Designing a nanobody against the recombinase XerD

A methionine with an arginine right beside it marks this largely helical site on XerD, a site-specific recombinase from Alphaproteobacteria. All structures and binding effects here are computed estimates that no experiment has checked.

Target sequence: MATLPIDRPVSPLRQRMIDDMTMRAMRSRTQHDYVRHVRAFAAFLRRSPDTATAEDVRRFQLHQREHGVGESVINGSVSALRFLFDVTLERPDLSRRPVLAHRPRSCLTY

Starting nanobody: QVQLQESGGGLVQAGGSLRLSCAASGTDISDNNSGWYRQAPGKEREFVATITDDGRTIYADSVKGRFTISRDNAKNTVYLQMNSLKPEDTAVYYCAVLVQGRGGKRYWGQGTQVTVSS

Here is the predicted structure of the unmutated complex.
């Protein structure tokens, strides 16, 4: 069975996010990276991200850490999820929930 | 209160031209990114064009070379010049403005119908 990989696996939500990034004149590479991160979150949820809760975000980030996801990837996902929640979904209650990973160096002085 | 009013839609033969206008009130478009989206029956709304606050323009591949977005800051109006129209361009066209003083909140117009007959 032939699939339409651009439109069929992508919910209307992914397209709304792409449109929002394009409207803001974000670079194509940044848009691709954000879409990739949101797809990873959606795969973790197994539901549409518009149904996400604060607990879902917490569980996703724990899942990332448990699977050895690097700090730069975690921080990229934070940027993408903040955009998704704040701009596309207009859920400011969730946009502050993703937490940046700390680097092990000087930022960890205690 | 931000309001957007589109105009200029209608019926046109393939190969023809239309110019859409979006008059804004409640914000200065010179401070904002503005753009056009469209939605054909049974399809998702899709991006068409944007003009940034500093005047850069971005187009969807499907309209590049045929459509031109512009603005007149004195009239607080955004335009979409649509040339070489095709039946595939048939859709409701929506103006959108991102208001910077509201965290980039997007405001929509009510839409204007464009119908391109073959």
């Amino acid at each position: 069975m032939a699939t339409l990989p651009i439109d069929r696996p992508v919910s209307p939500l992914r397209q709304r996010m792409i449109d929002d990034m394009t409207m803001r004149a974000m670079r194509s590479r940044t848009q691709h990276d954000y879409v990739r991160h949101v797809r990873a979150f959606a795969a973790f949820l197994r539901r549409s991200p518009d149904t996400a809760t604060a607990e879902d975000v917490r569980r996703f980030q724990l899942h990332q850490r448990e699977h050895g996801v690097g700090e730069s990837v975690i921080n990229g996902s934070v940027s993408a999820l903040r955009f998704l929640f704040d701009v596309t979904l207009e859920r400011p209650d969730l946009s502050r929930r993703p937490v940046l990973a700390h680097r092990p160096r000087s930022c960890l002085t205690y | 209160q931000v309001q957007l009013q589109e105009s200029g839609g209608g019926l046109v033969q393939a190969g023809g031209s239309l110019r859409l206008s979006c008059a804004a009130s409640g914000t200065d478009i010179s401070d904002n990114n503005s753009g056009w989206y469209r939605q054909a029956p049974g399809k998702e709304r899709e991006f068409v064009a944007t003009i940034t606050d500093d005047g850069r323009t971005i187009y969807a591949d499907s309209v590049k070379g045929r459509f031109t977005i512009s603005r007149d800051n004195a009239k607080n109006t955004v335009y979409l010049q649509m040339n070489s129209l095709k039946p595939e361009d048939t859709a409701v066209y929506y103006c959108a403005v991102l208001v910077q003083g509201r965290g980039g909140k997007r405001y929509w117009g009510q839409g204007t119908q464009v119908t391109v007959s073959s």

Numbering is sequential along each chain, with no antibody scheme. The binder starts with Tyr37, Thr50 and Leu98 against that methionine, target Met23. Leu98 also touches the neighboring Arg24, while binder Arg106 forms a salt bridge with target Asp20.

Once Asn33Tyr is made in CDR1, the predicted interaction is greatly strengthened. The asparagine hydrogen-bonds to the backbone of target Met23, whereas the tyrosine packs on Arg24, and binder Arg102 gains contacts with Arg24 too. An aromatic ring plausibly suits the arginine's long chain and flat, charged tip. This becomes the best design so far.

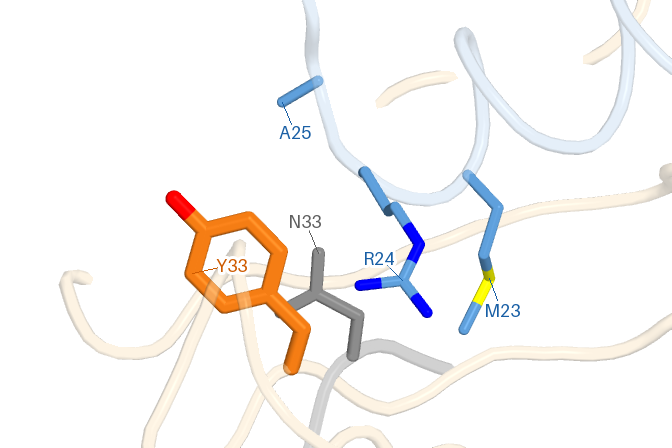
Asn33Tyr beside target Met23, Arg24 and Ala25, with the old side chain gray, the new one orange and the target's residues blue. In every panel, a dashed line is a polar contact in that particular model; the discussion ignores those that don't recur across predictions.

Due to Gly104Leu in CDR3, the modeled interaction is badly undermined. The glycine's backbone hydrogen bond to target Arg24 disappears, and the leucine rests on Ala25 in a different binding pose. The loop, as it stands, may not accommodate the side chain in the old arrangement.

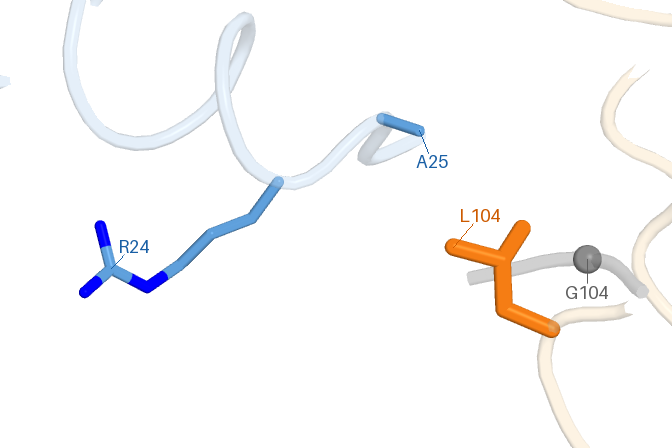
Gly104Leu near target Arg24 and Ala25.

The binder bearing Tyr33Phe, Leu98Asn and Gly104Arg is predicted to fall far short of the best design so far. No reliable pose emerges. All three original residues touch target Arg24, so losing leucine's hydrophobic packing or bringing in another positive charge could each be responsible.

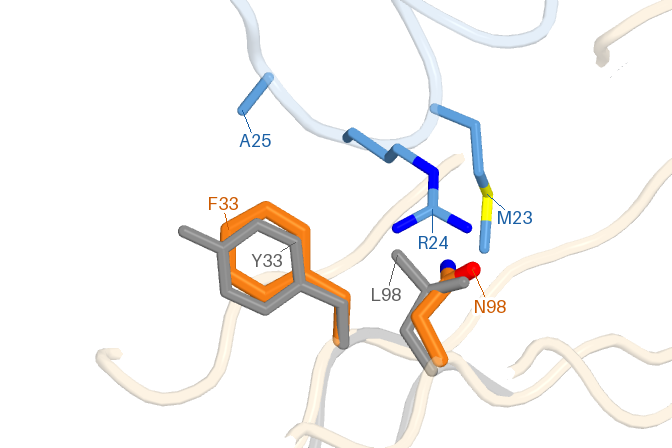
Tyr33Phe and Leu98Asn with target Met23, Arg24 and Ala25.

The Thr50Tyr, Leu98Val and Arg102Lys variant probably binds much less strongly, and the model cannot place it with confidence. Thr50 both packs on target Met23 and hydrogen-bonds to its backbone, which a long tyrosine would struggle to copy. Valine shortens another Met23 contact, and lysine may not reproduce Arg102's bonds to the backbone of target Arg24 and Ala25.

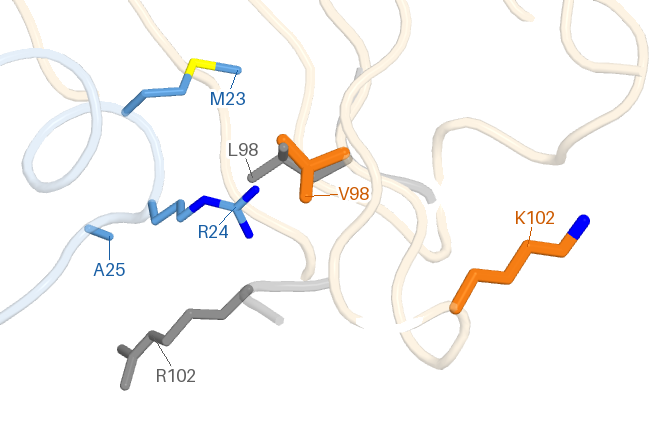
Arg102Lys and Leu98Val with target Met23, Arg24 and Ala25.

With Ala96Leu on the binder, predicted affinity decreases relative to the best design so far. Alanine only grazes target Met23, and leucine packs against it, but the pose shifts. Binder Tyr37 switches its hydrogen bond from target Asp20 to Asp19, Glu44 loses a salt bridge to target Arg16, and Phe47 loses a backbone hydrogen bond to Asp19. The extra packing apparently costs more than it earns.

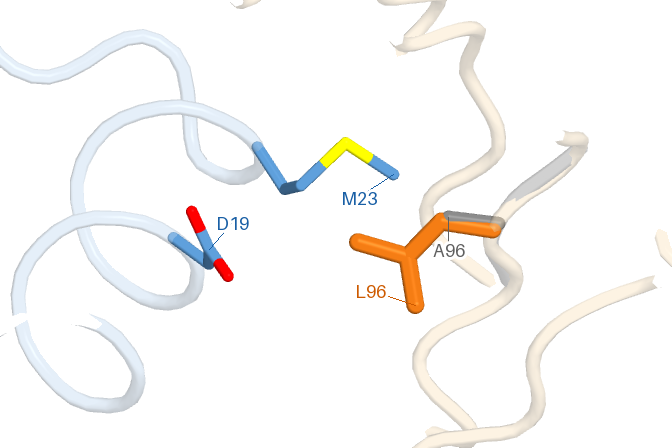
Ala96Leu near target Asp19 and Met23.

Once Arg106Lys is made, the computed interaction is severely weakened, leaving no dependable pose. The arginine bridges target Asp20 and Glu90 and hydrogen-bonds to the backbone of Val87. Lysine keeps the charge, but in this setting its smaller tip may not serve all three partners.

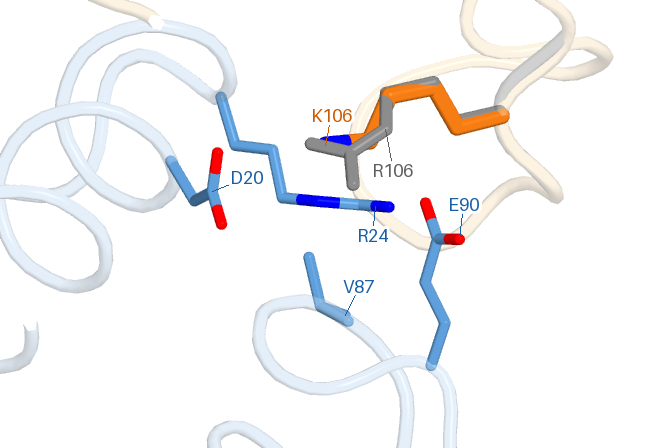
Arg106Lys among target Asp20, Arg24, Val87 and Glu90.

Due to Gly35Asp, Thr52Ser and Leu98His together, the predicted interaction suffers heavily and the placement becomes uncertain. Gly35 and Thr52 only brush target Met23 and Ala25, respectively, while Leu98 packs on Met23 and Arg24. Two polar replacements beside a hydrophobic methionine are a likely problem, though neither is isolated.

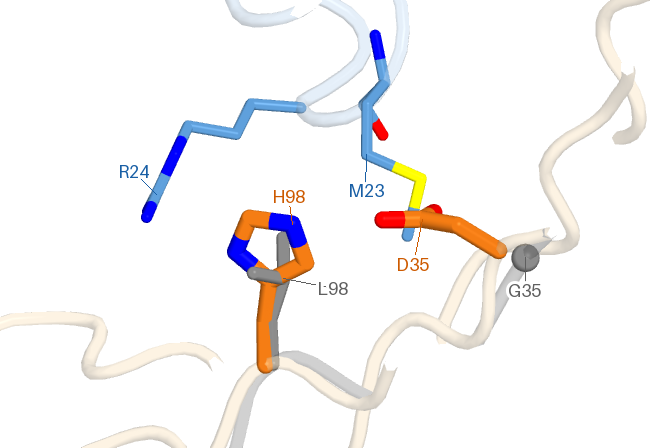
Leu98His and Gly35Asp near target Met23 and Arg24.

The binder bearing Ser34Thr, Gly35Leu and Gly103Leu does far worse in the predictions than the best design so far, with no clear pose. The originals hardly touch the target, at Met23 for the first two and Arg24 for the third. Lost contacts therefore explain little, and crowding or reduced loop flexibility is my guess.

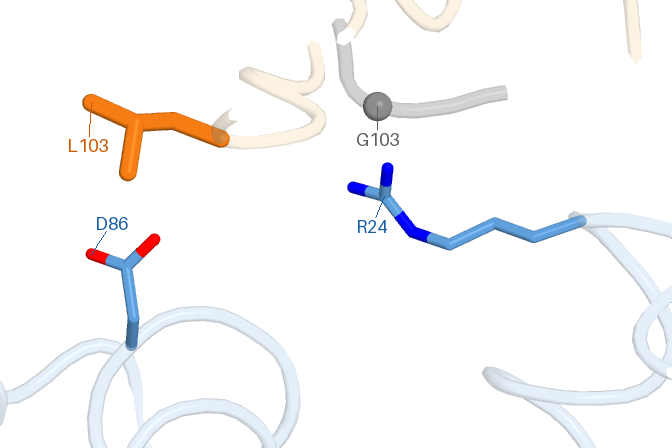
Gly103Leu near target Arg24 and Asp86.

The Thr50Leu, Ala96Trp and Leu98Trp variant is expected to bind much less strongly, and it has no trustworthy pose. Leucine cannot make the threonine side chain's hydrogen bond, and two tryptophans may overfill the space around target Met23, where alanine and leucine fit.

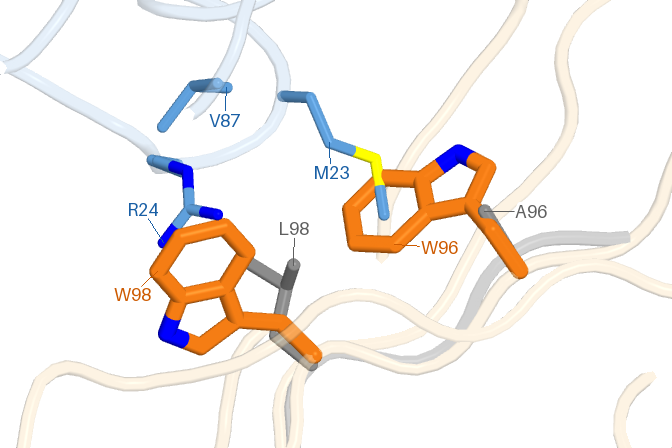
Leu98Trp and Ala96Trp with target Met23, Arg24 and Val87.

With Gly35Met on the binder, predicted affinity drops sharply. The glycine makes only a glancing contact with target Met23, yet this one mutation leaves the complex without a credible pose. That suggests Gly35 provides room for the target's methionine, which would also fit the aspartate and leucine variants here.

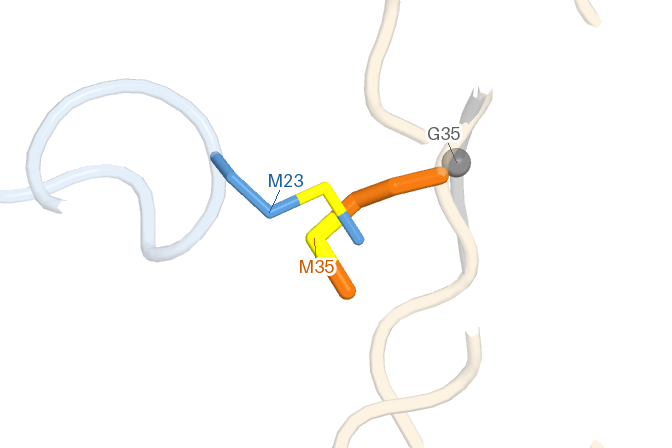
Gly35Met beside target Met23.

Once Thr50Gln, Arg102Ile and Gly103Lys are made, the modeled interaction is much weaker and no pose is convincing. Glutamine may be too long for Thr50's spot at target Met23, isoleucine has no side-chain donors to replace those of Arg102, and lysine adds positive charge near target Arg24. Their shares cannot be separated.

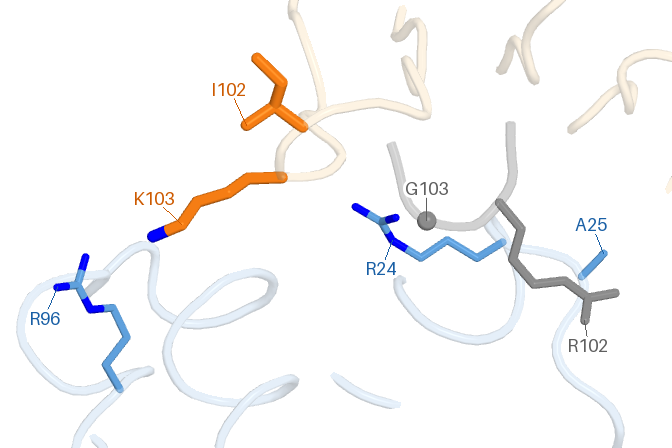
Arg102Ile and Gly103Lys with target Arg24, Ala25 and Arg96.

Due to Tyr33Gln, Ile58Tyr and Leu98Ile, the predicted interaction is greatly undermined, with the pose left unresolved. The variant removes the ring from target Arg24, enlarges the residue resting on Ala25 and changes the branching against Met23. Any of these might spoil the fit.

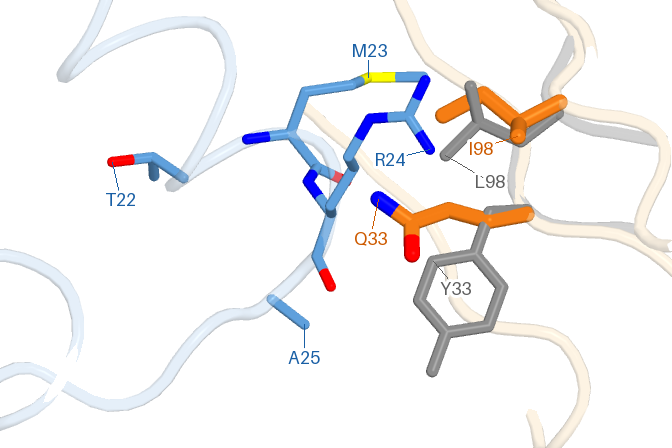
Tyr33Gln and Leu98Ile with target Thr22, Met23, Arg24 and Ala25.

The binder bearing Asp28Ile, Gly104Leu and Arg106Lys is predicted to outperform the best design so far by a wide margin, and it takes over that role. In place of glycine's backbone hydrogen bond, Leu104 now packs on target Arg24, Phe83 and Val87, a good hydrophobic setting for it. Lys106 gives up the salt bridge to Glu90 but keeps Asp20 and the Val87 backbone, and it packs on Val87 as well. Elsewhere, binder Tyr33 adds a hydrogen bond to Arg24 and packing on Ala25, Arg102 trades hydrogen bonds with Arg24 for one with target Arg96, and Glu44 loses its salt bridge.

Both CDR3 mutations score poorly on their own, so context matters. Perhaps the slimmer lysine lets the leucine settle in. Position 28 has no steady target contact before or after, but an indirect contribution cannot be excluded.

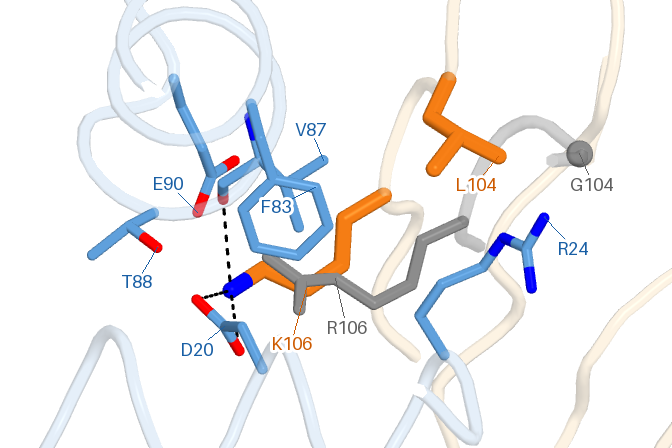
Arg106Lys and Gly104Leu among target Asp20, Arg24, Phe83, Val87, Thr88 and Glu90.

The Ile28Asp, Asp31Lys and Gln100Leu variant probably binds far less strongly than this new best design, and its placement is unreliable. None of the replaced residues touches the target consistently, so contacts do not explain the loss. Position 28 reverts alongside two other mutations, which leaves its role open.

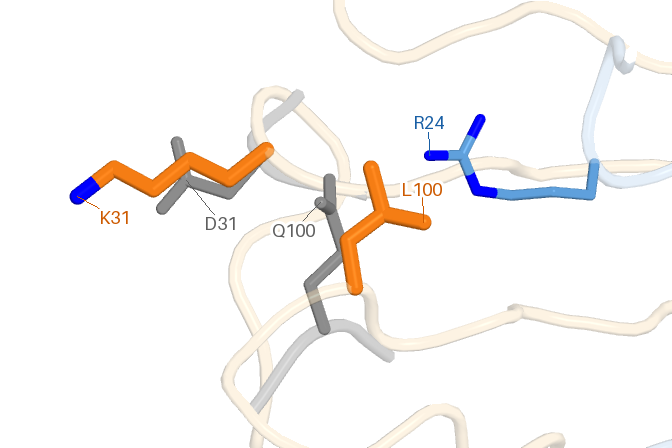
Gln100Leu and Asp31Lys, shown with target Arg24.

With Gly35Trp, Leu98Ile and Leu104Glu on the binder, computed affinity falls steeply and there is no settled pose. Tryptophan probably crowds target Met23, and isoleucine reshapes the packing there. Glutamate might pair with Arg24, but it also puts a charge where leucine covers Phe83 and Val87.

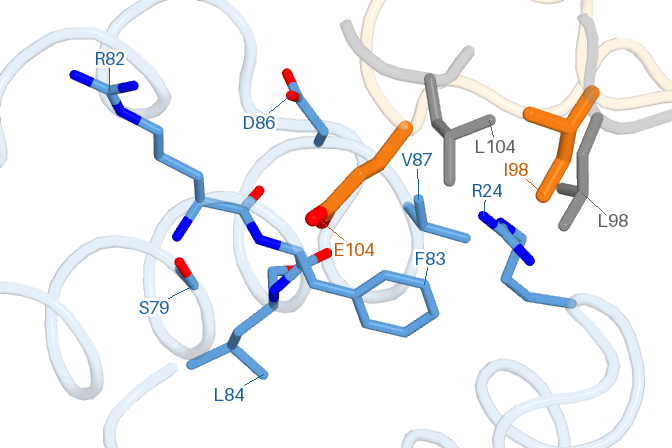
Leu98Ile and Leu104Glu near target Arg24, Arg82, Phe83, Asp86 and Val87.

Once Tyr33Arg is made, the predicted interaction is drastically weakened and the pose can no longer be trusted. Tyrosine hydrogen-bonds to target Arg24 and packs on it and Ala25. Arginine removes that ring and likely sets like charges against each other.

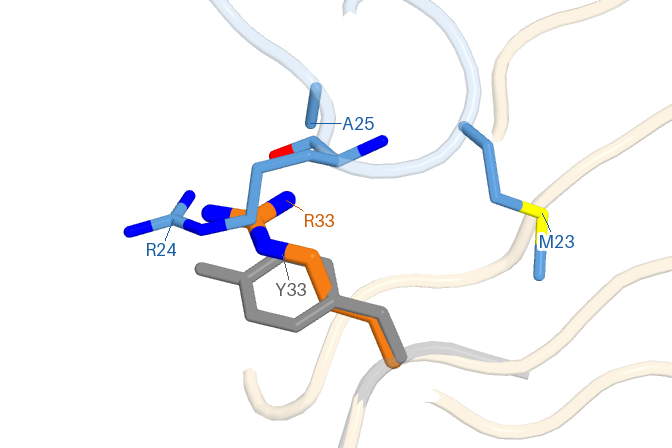
Tyr33Arg beside target Met23, Arg24 and Ala25.

Due to Ser34Met, Leu104Arg and Lys106Tyr, the modeled interaction deteriorates greatly, with no well-defined pose. Ser34 scarcely reaches target Met23, but the other two have clear jobs. Arginine replaces hydrophobic packing with a positive charge near target Arg24, and tyrosine cannot form lysine's salt bridge with Asp20. Either may account for the loss.

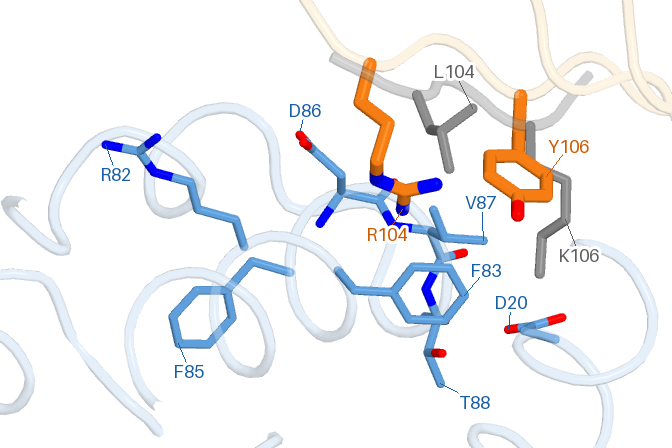
Leu104Arg and Lys106Tyr near target Asp20, Phe83, Asp86 and Val87.

The best design overall carries Asp28Ile, Asn33Tyr, Gly104Leu and Arg106Lys. It has a confidently modeled interface and is predicted to bind far better than the starting nanobody.

Final sequence: QVQLQESGGGLVQAGGSLRLSCAASGTIISDNYSGWYRQAPGKEREFVATITDDGRTIYADSVKGRFTISRDNAKNTVYLQMNSLKPEDTAVYYCAVLVQGRGLKKYWGQGTQVTVSS

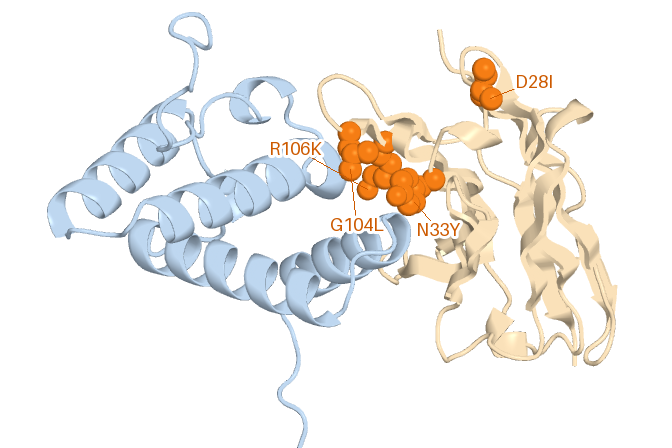
The final complex, with the target pale blue, the binder pale orange and the side chains that differ from the start as orange spheres.

The predictions favor a binder that surrounds target Met23 without crowding it. Binder Tyr37, Phe47, Thr50 and Leu98 supply the packing, Thr50 also hydrogen-bonds to its backbone, and Gly35 and Ala96 are best left small. Every variant replacing Thr50 or Leu98 fares badly, though always with other mutations present. Around the edges, binder Ile58 covers target Ala25, while Tyr37, Phe47, Arg102 and Trp108 hydrogen-bond to target Asp20, Asp19, Arg96 and Glu90, respectively.

For target Arg24, the models prefer a tyrosine at binder position 33. They also favor a leucine at 104 reaching Phe83 and Val87, together with a positive side chain at 106 for Asp20, although the leucine and lysine help only in their joint variant with Ile28. They argue against extra bulk or polarity around Met23, new positive charge facing Arg24, and assuming that a mutation behaves the same way in every background.